# Mutating a minibinder against the helicase DinG

The target is a putative ATP-dependent helicase DinG from a Clostridiales bacterium.

Target sequence: MLIKLTELIRQTHGHTLVLFTSYRMMEIIYTGLSDRMTDYPLFLMGKGRLNAIESFRKSGNGVLLASDSAGEGIDLPGDILSSLIVVKLPFPTPDPVGEYEKSLYDNFYSYLSDVIVPSMIIKLRQWIGRGIRRENDTCVFSILDSRAGGRYLNDILAALPDMPVTDRIEDVGRFILSHKDDSYFA

Starting binder: MKLTDDENFEESDLPDGYRLRKFYVEDEDGEIVEHLDAVAAINSNYAEILASKLGPGYRVYEED

Computed backbone of the complex, before any changes:
Amino acid sequence: MLIKLTELIRQTHGHTLVLFTSYRMMEIIYTGLSDRMTDYPLFLMGKGRLNAIESFRKSGNGVLLASDSAGEGIDLPGDILSSLIVVKLPFPTPDPVGEYEKSLYDNFYSYLSDVIVPSMIIKLRQWIGRGIRRENDTCVFSILDSRAGGRYLNDILAALPDMPVTDRIEDVGRFILSHKDDSYFA
Amino acid sequence: MKLTDDENFEESDLPDGYRLRKFYVEDEDGEIVEHLDAVAAINSNYAEILASKLGPGYRVYEED
Repeated sequence: MLIKLTELIRQTHGHTLVLFTSYRMMEIIYTGLSDRMTDYPLFLMGKGRLNAIESFRKSGNGVLLASDSAGEGIDLPGDILSSLIVVKLPFPTPDPVGEYEKSLYDNFYSYLSDVIVPSMIIKLRQWIGRGIRRENDTCVFSILDSRAGGRYLNDILAALPDMPVTDRIEDVGRFILSHKDDSYFA
Repeated sequence: MKLTDDENFEESDLPDGYRLRKFYVEDEDGEIVEHLDAVAAINSNYAEILASKLGPGYRVYEED
């Protein structure tokens, strides 16, 4: 996790929003990144940190870590947000109503396909729309959850805009180099 | 043990908060009449949900 995350951030030269489904994982990753990477300023969004978005924007090239609810409210024009990283697929939290509904299906796969996956996809599209809806479409979207490259890959690809797809980090670096001017790298 | 619902479904591919859980069903006489494997939320009262679906005369217990 930390090694790949560090490599991605370096390939895009910061300019990164990292989205988490768990505050605990976000705090662990924040600490780990702080220890491994001093190249770019790190900002942690959360309770009592109301100026993290402003600090990120003013940094020009920093890295912002945010949870699910905070990610819904982030809209940053310009090159400051040029890489969006999703650490875990945003599956809905099970609840008692959902468990009863699930029991009405013949099997878990049917419930997963009809209810769970569509809910996850709605959230994922909301997150992507903050980065990719820009006029010149110069943002990289990355999913670090290994389940995204396996079981759920086809569902995710069907839901996303038609865009180049890669599993190679080096392609991310080349994309940034080919689409950003010198001011991005300053 | 494999998931009963999907031969190609790996437990590591489950959405967060779910796991494969094992249950057994007793009739009115206390005899075990069925074993059920189901993917369910880790801490849900799924045995009660299954019992309500089976109706009167059956009780459902979790094996773990």

All structures and binding outcomes here are computational estimates, and none has been measured.

## The binder's N-terminal loop

Step 1 makes D5V and D13R in the starting binder, our first template. Asp5 has no lasting hold on the target, while Asp13 rests against the target's Arg151 and forms a backbone hydrogen bond to Tyr152. In this binder, the pair reduces predicted binding, so the template stays. The pose shifts, and Arg13 keeps the Tyr152 bond while reaching the target's Ser146 and Arg147. A positive charge among target arginines is a plausible liability, though Val5, also out of contact, could contribute.

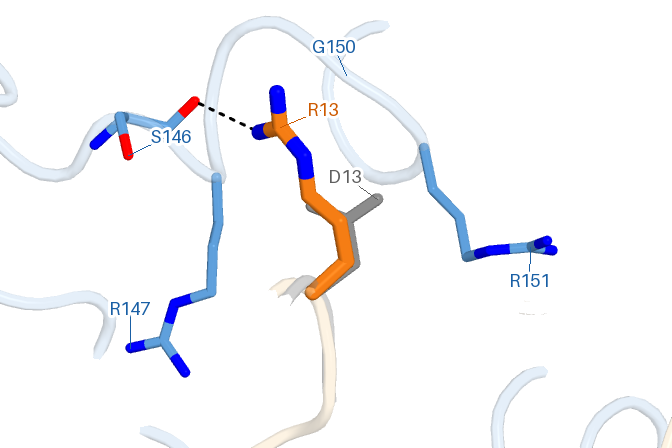
D13R near the target's Ser146, Arg147 and Arg151, with the old side chain gray, the new one orange and target residues blue. Only one of the repeated predictions is pictured each time, with dashes for its possible hydrogen bonds; some don't hold up in repeat predictions, and the text doesn't count them.

Step 2 tries T4P, at a threonine with no regular target contact. This variant's predicted binding is stronger than the template's, and it becomes the new template. Pro4 only grazes the target's Asp106, so contacts explain little. Proline restricts the backbone and may steady the loop.

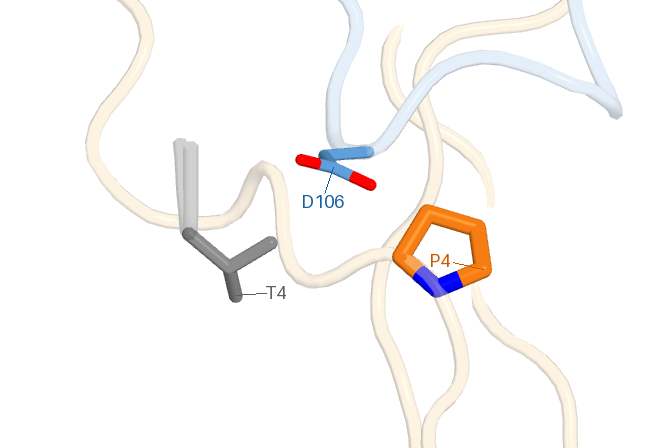
T4P beside the target's Asp106, with the old binder overlaid on the new pose.

Step 3 is F9N. The binder's Phe9 lies against the target's Phe108, Tyr109, Leu112 and Arg151. There is reason to expect weaker binding, and the template is unchanged. Asn9 keeps none of those contacts, probably because a small polar amide cannot cover this largely hydrophobic patch.

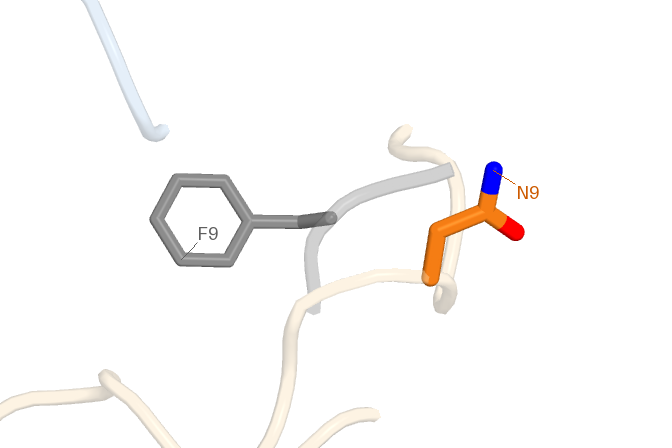
F9N, with no target residue near enough to draw.

## The strands and their neighbors

Step 4 combines Y18F and V39S on the binder's strands. Tyr18 sits among the target's Pro94, Lys102, Phe108 and Ile116. Val39 also touches Phe108, and its backbone hydrogen-bonds to Lys102. Predicted affinity worsens sharply, so neither is kept. There is no reliable pose to inspect, and either the missing tyrosine hydroxyl or the loss of valine's hydrophobic, strand-favoring side chain could be responsible.

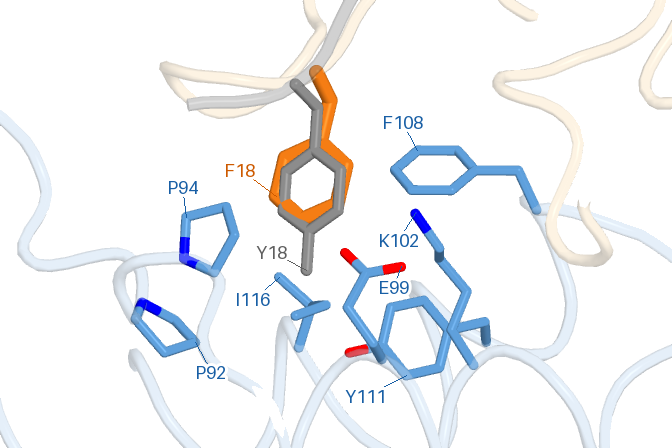
Y18F among the target's Pro94, Lys102, Phe108 and Ile116.

Step 5 brings P4L, V39L and K53F. Pro4 brushes the target's Asp106, Val39 meets Lys102 and Phe108, and the helix residue Lys53 leans on Ser103 and hydrogen-bonds to its backbone. The prediction is a large regression from the template, and the set is dropped. Leu39 preserves valine's contacts, but Leu4 is out of touch and Phe53 cannot make lysine's hydrogen bond. The binder's Asp6 and Phe9 also leave the target's Phe108, so a loosened loop may be part of the cost.

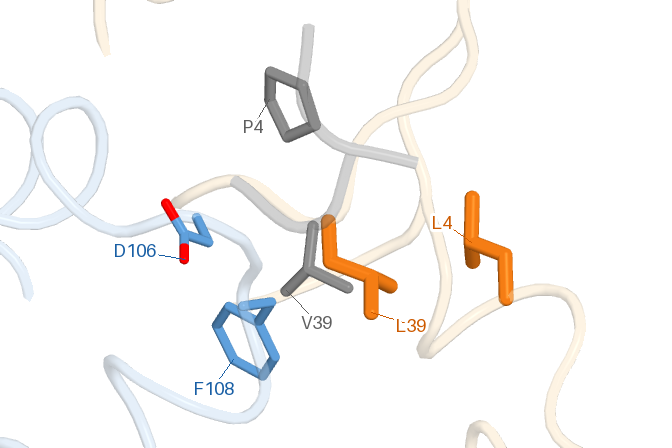
V39L and P4L with the target's Asp106 and Phe108.

Step 6 makes D6H, Y18M and A41K. Asp6 hydrogen-bonds to the backbone of the target's Phe108, Tyr18 occupies the site between Pro94 and Phe108, and Ala41 fits against Pro94 and Glu99. Together, these greatly reduce predicted binding and are discarded. No dependable pose emerges. Losing the ring at 18 or crowding lysine into alanine's space might explain it, but the mutations cannot be separated.

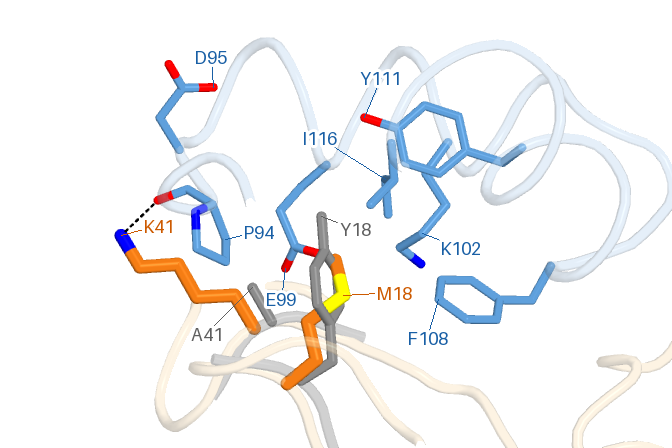
Y18M and A41K near the target's Pro94, Glu99, Lys102 and Phe108.

Step 7 returns to the loop with D13Y, replacing the aspartate beside the target's Arg151 and Tyr152. This variant's predicted binding is on par with the template's, and the template stands. Tyr13 keeps both contacts and adds Gly150, while the binder's Phe9 slips off Arg151 and Leu14 off Phe108. Gains and losses may cancel, and a negative charge at 13 appears dispensable.

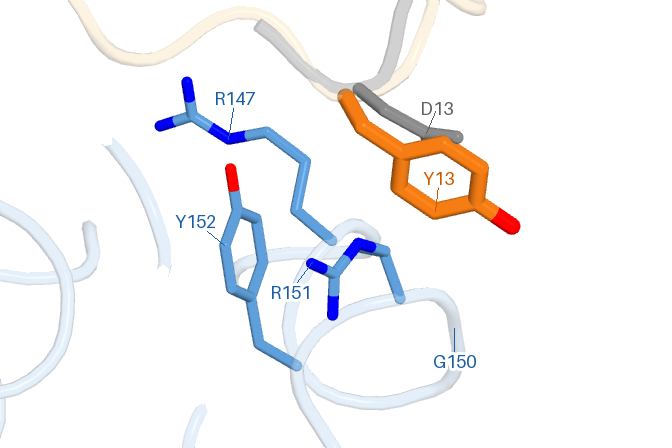
D13Y beside the target's Arg147, Gly150, Arg151 and Tyr152.

Step 8 pairs Y18V with S44E. Tyr18 spans the target's Pro94, Lys102, Phe108 and Ile116, and Ser44 sits against Glu99. We can expect much weaker binding, so the template holds. The complex cannot be modelled with confidence. Valine probably underfills the tyrosine's site, and Glu44 would bring like charges together at the target's Glu99.

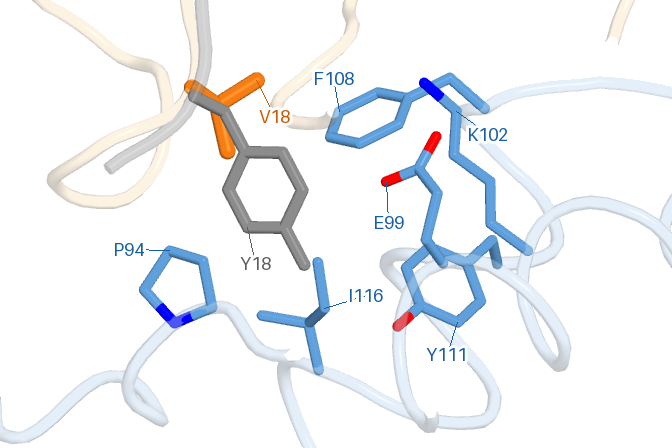
Y18V with the target's Pro94, Glu99, Lys102, Phe108 and Ile116.

Step 9 tries A41S and K53R. Ala41 touches the target's Pro94 and makes a backbone hydrogen bond to Glu99, while Lys53 engages Ser103. Predicted affinity improves, and both join the template. Ser41 adds a side-chain hydrogen bond to Glu99, and Arg53 keeps the bond to Ser103 while reaching Leu104. The binder's Asp5 and Glu10 also gain backbone bonds to the target's Asp106 and Tyr109, although Phe9 and Leu14 lose some packing. Both mutations seem to extend existing interactions, and neither can take sole credit.

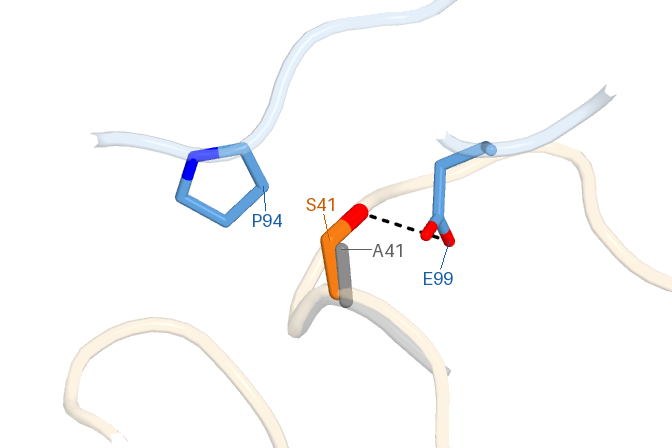
A41S next to the target's Pro94 and Glu99.

## The hydrophobic patch and the helix

Step 10 is F9Y, at the ring now resting on the target's Phe108 and Tyr109. The prediction is a regression from the template, which stays in place. Tyr9 retains that packing and hydrogen-bonds to Tyr109's backbone, but the binder's Asp5 loses its bond to Asp106, and Glu10 and Asp13 lose theirs to Tyr109. Accommodating the hydroxyl seems to cost this loop more than it gains.

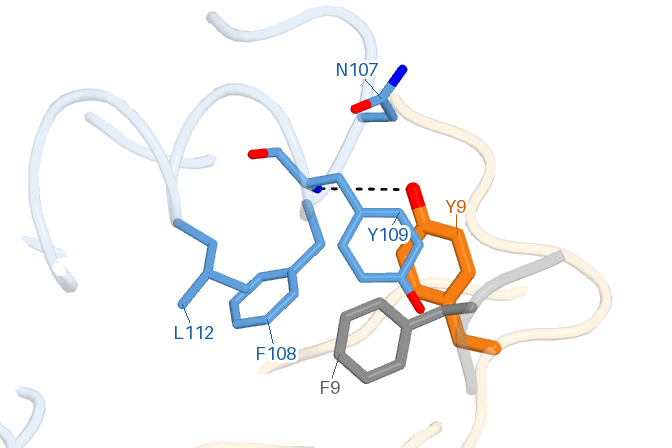
F9Y with the target's Asn107, Phe108, Tyr109 and Leu112.

Step 11 combines P4M and P15E. Pro4 now touches the target's Ser103, and Pro15 nestles among Phe91, Phe108, Leu112 and Ile116. In this binder, the pair sharply reduces predicted binding and is not kept. No trustworthy pose results. A carboxylate should be costly in that hydrophobic pocket, and removing both prolines probably loosens the loop too.

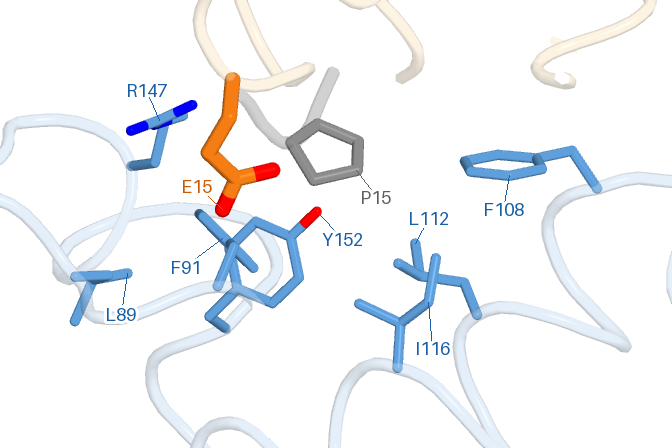
P15E overlaid on the earlier pose, near the target's Phe91, Phe108, Leu112 and Ile116.

Step 12 makes I49V in the binder's helix, where isoleucine contacts the target's Glu99 and Tyr100. This variant's predicted binding is weaker than the template's, so Ile49 stays. Val49 reaches only Tyr100, and the binder's Glu10 and Asp13 let go of Tyr109. The shorter side chain may give the helix less support, though the distant loop changes have no obvious explanation.

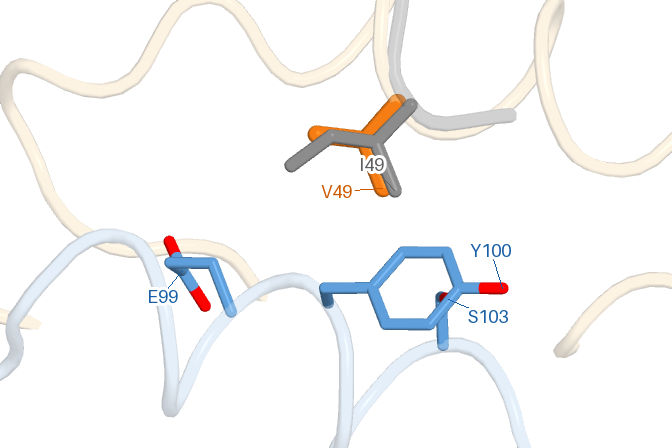
I49V facing the target's Glu99, Tyr100 and Ser103.

Step 13 makes F9Y, L14M and D16E together. Phe9 lies on the target's Phe108 and Tyr109, Leu14 offers only a backbone hydrogen bond to Arg147, and Asp16 forms a salt bridge with that arginine. There is reason to expect stronger binding, and this becomes the template. Met14 keeps the backbone bond and spreads across Phe108, Tyr109, Leu112 and Arg151. Glu16 preserves the salt bridge, while Tyr9 touches only Phe108. Since F9Y alone lowers predicted binding, the gain probably depends on its partners. Methionine's flexible reach is an attractive explanation, but it is not tested separately.

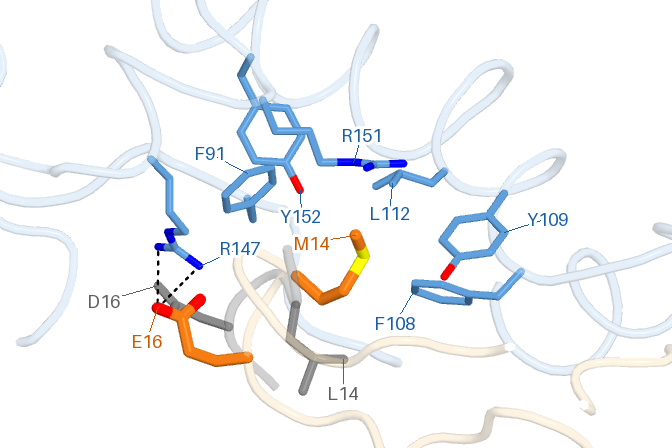
L14M and D16E with the target's Phe108, Tyr109, Leu112, Arg147 and Arg151.

## Around the target's Glu99 to Asp106

Step 14 tries K2Q and P4K. Lys2 lies against the target's Asp106, and Pro4 against Ser103. Predicted affinity worsens greatly, and both are dropped. Gln2 loses contact and Lys4 meets Asp106 instead, while the binder's Asp5 and Tyr46 lose hydrogen bonds to the backbones of Asp106 and Ser103. A nearby positive charge evidently does not compensate, perhaps because proline was setting the loop's shape.

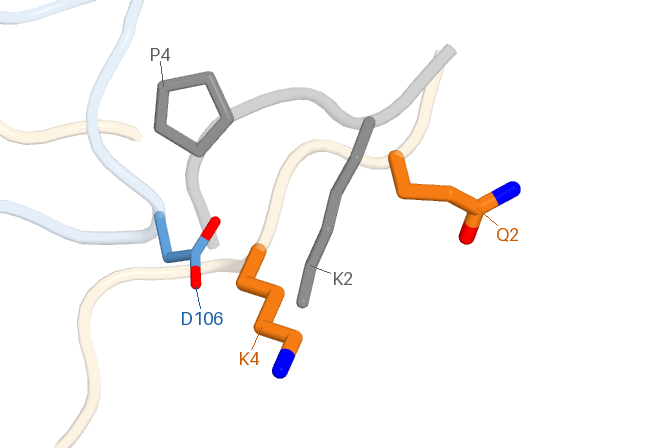
P4K and K2Q near the target's Asp106, with the old binder overlaid on the new pose.

Step 15 is Y46Q. This helix tyrosine covers the target's Glu99 and Ser103, and hydrogen-bonds to Lys102 and the Ser103 backbone. The prediction is a steep regression from the template, so Tyr46 remains. Gln46 only skims Glu99 and Lys102, and the binder's Pro4 and Asp5 lose their contacts as well. Glutamine can hydrogen-bond, but probably lacks the ring's reach and broad packing surface.

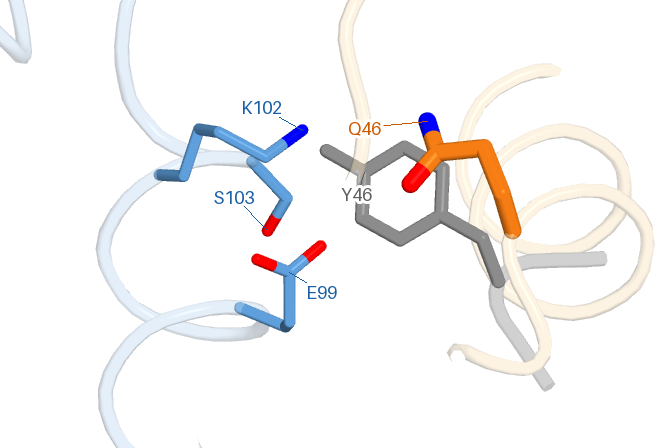
Y46Q beside the target's Glu99, Lys102 and Ser103.

Step 16 pairs K2R with I49V. Lys2 touches the target's Asp106, and Ile49 touches Glu99 and Tyr100. In this binder, the pair leaves predicted binding about the same, and the template is retained. Arg2 has no persistent contact, and Val49 again reaches only Tyr100. Either the arginine or the newer template may offset valine's earlier cost, but the contacts do not show how. The Lys2 contact looks expendable, which points suspicion toward P4K in step 14.

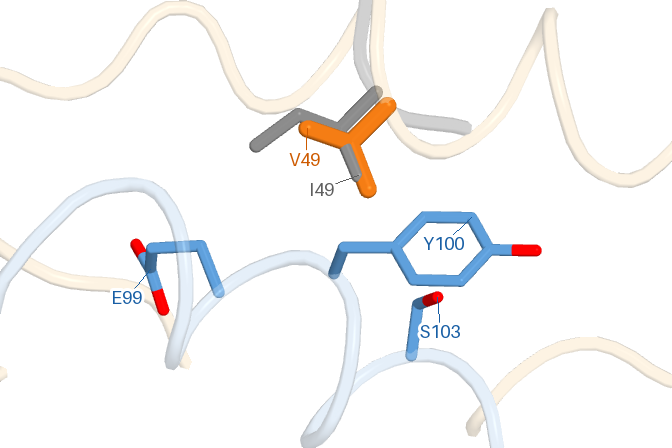
I49V with the target's Glu99, Tyr100 and Ser103.

Step 17 makes D5I, where the binder's Asp5 shares a backbone-to-backbone hydrogen bond with the target's Asp106. This variant's predicted binding is weaker than the template's, and it is set aside. Ile5 keeps that bond, but the binder's Met14 leaves Phe108 and Tyr46 loses its bond to Ser103. A branched hydrophobic residue may distort this loop, which could also apply to D5V in step 1.

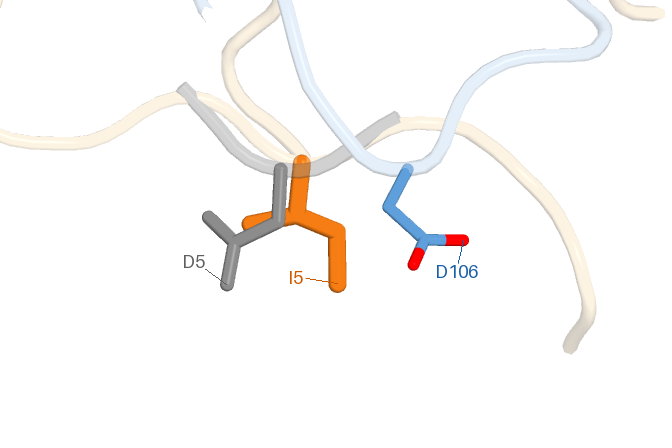
D5I beside the target's Asp106.

## What DinG wants from a binder

The best design comes from step 13 and carries T4P, F9Y, L14M, D16E, A41S and K53R. Its modelled interface is confident, and its predicted binding is far stronger than the starting binder's.

Final binder: MKLPDDENYEESDMPEGYRLRKFYVEDEDGEIVEHLDAVASINSNYAEILASRLGPGYRVYEED

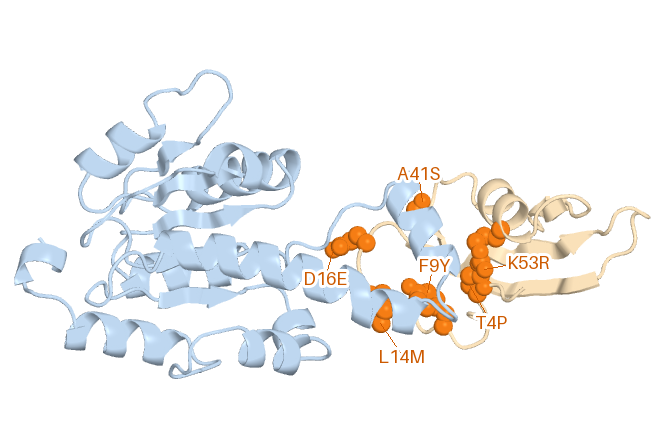
The final complex, with the target pale blue, the binder pale orange and the side chains that differ from the start as orange spheres.

The predictions favor hydrophobic coverage around the target's Phe108, supplied by an aromatic ring at binder position 9, Met14, Pro15, Tyr18 and Val39. Every variant replacing Tyr18 loses a reliable pose, though each carries other mutations too. Beside this patch, an acidic residue at binder position 16 pairs with the target's Arg147.

Along the target's Glu99 to Leu104, the predictions favor side chains that both pack and hydrogen-bond: small serines at binder positions 41 and 44, tyrosine at 46 and arginine at 53. Isoleucine is the safer choice at 49. The binder's N-terminal loop does best with Pro4 and Asp5, probably because they help position its backbone.

The predictions argue against small polar replacements for the binder's rings at 9 and 46. With less certainty, they also disfavor charge at 15, bulk at 41, and like charges facing the target's Glu99 or its arginines. Judge each mutation in context, since a new contact here often comes with losses elsewhere in the loop.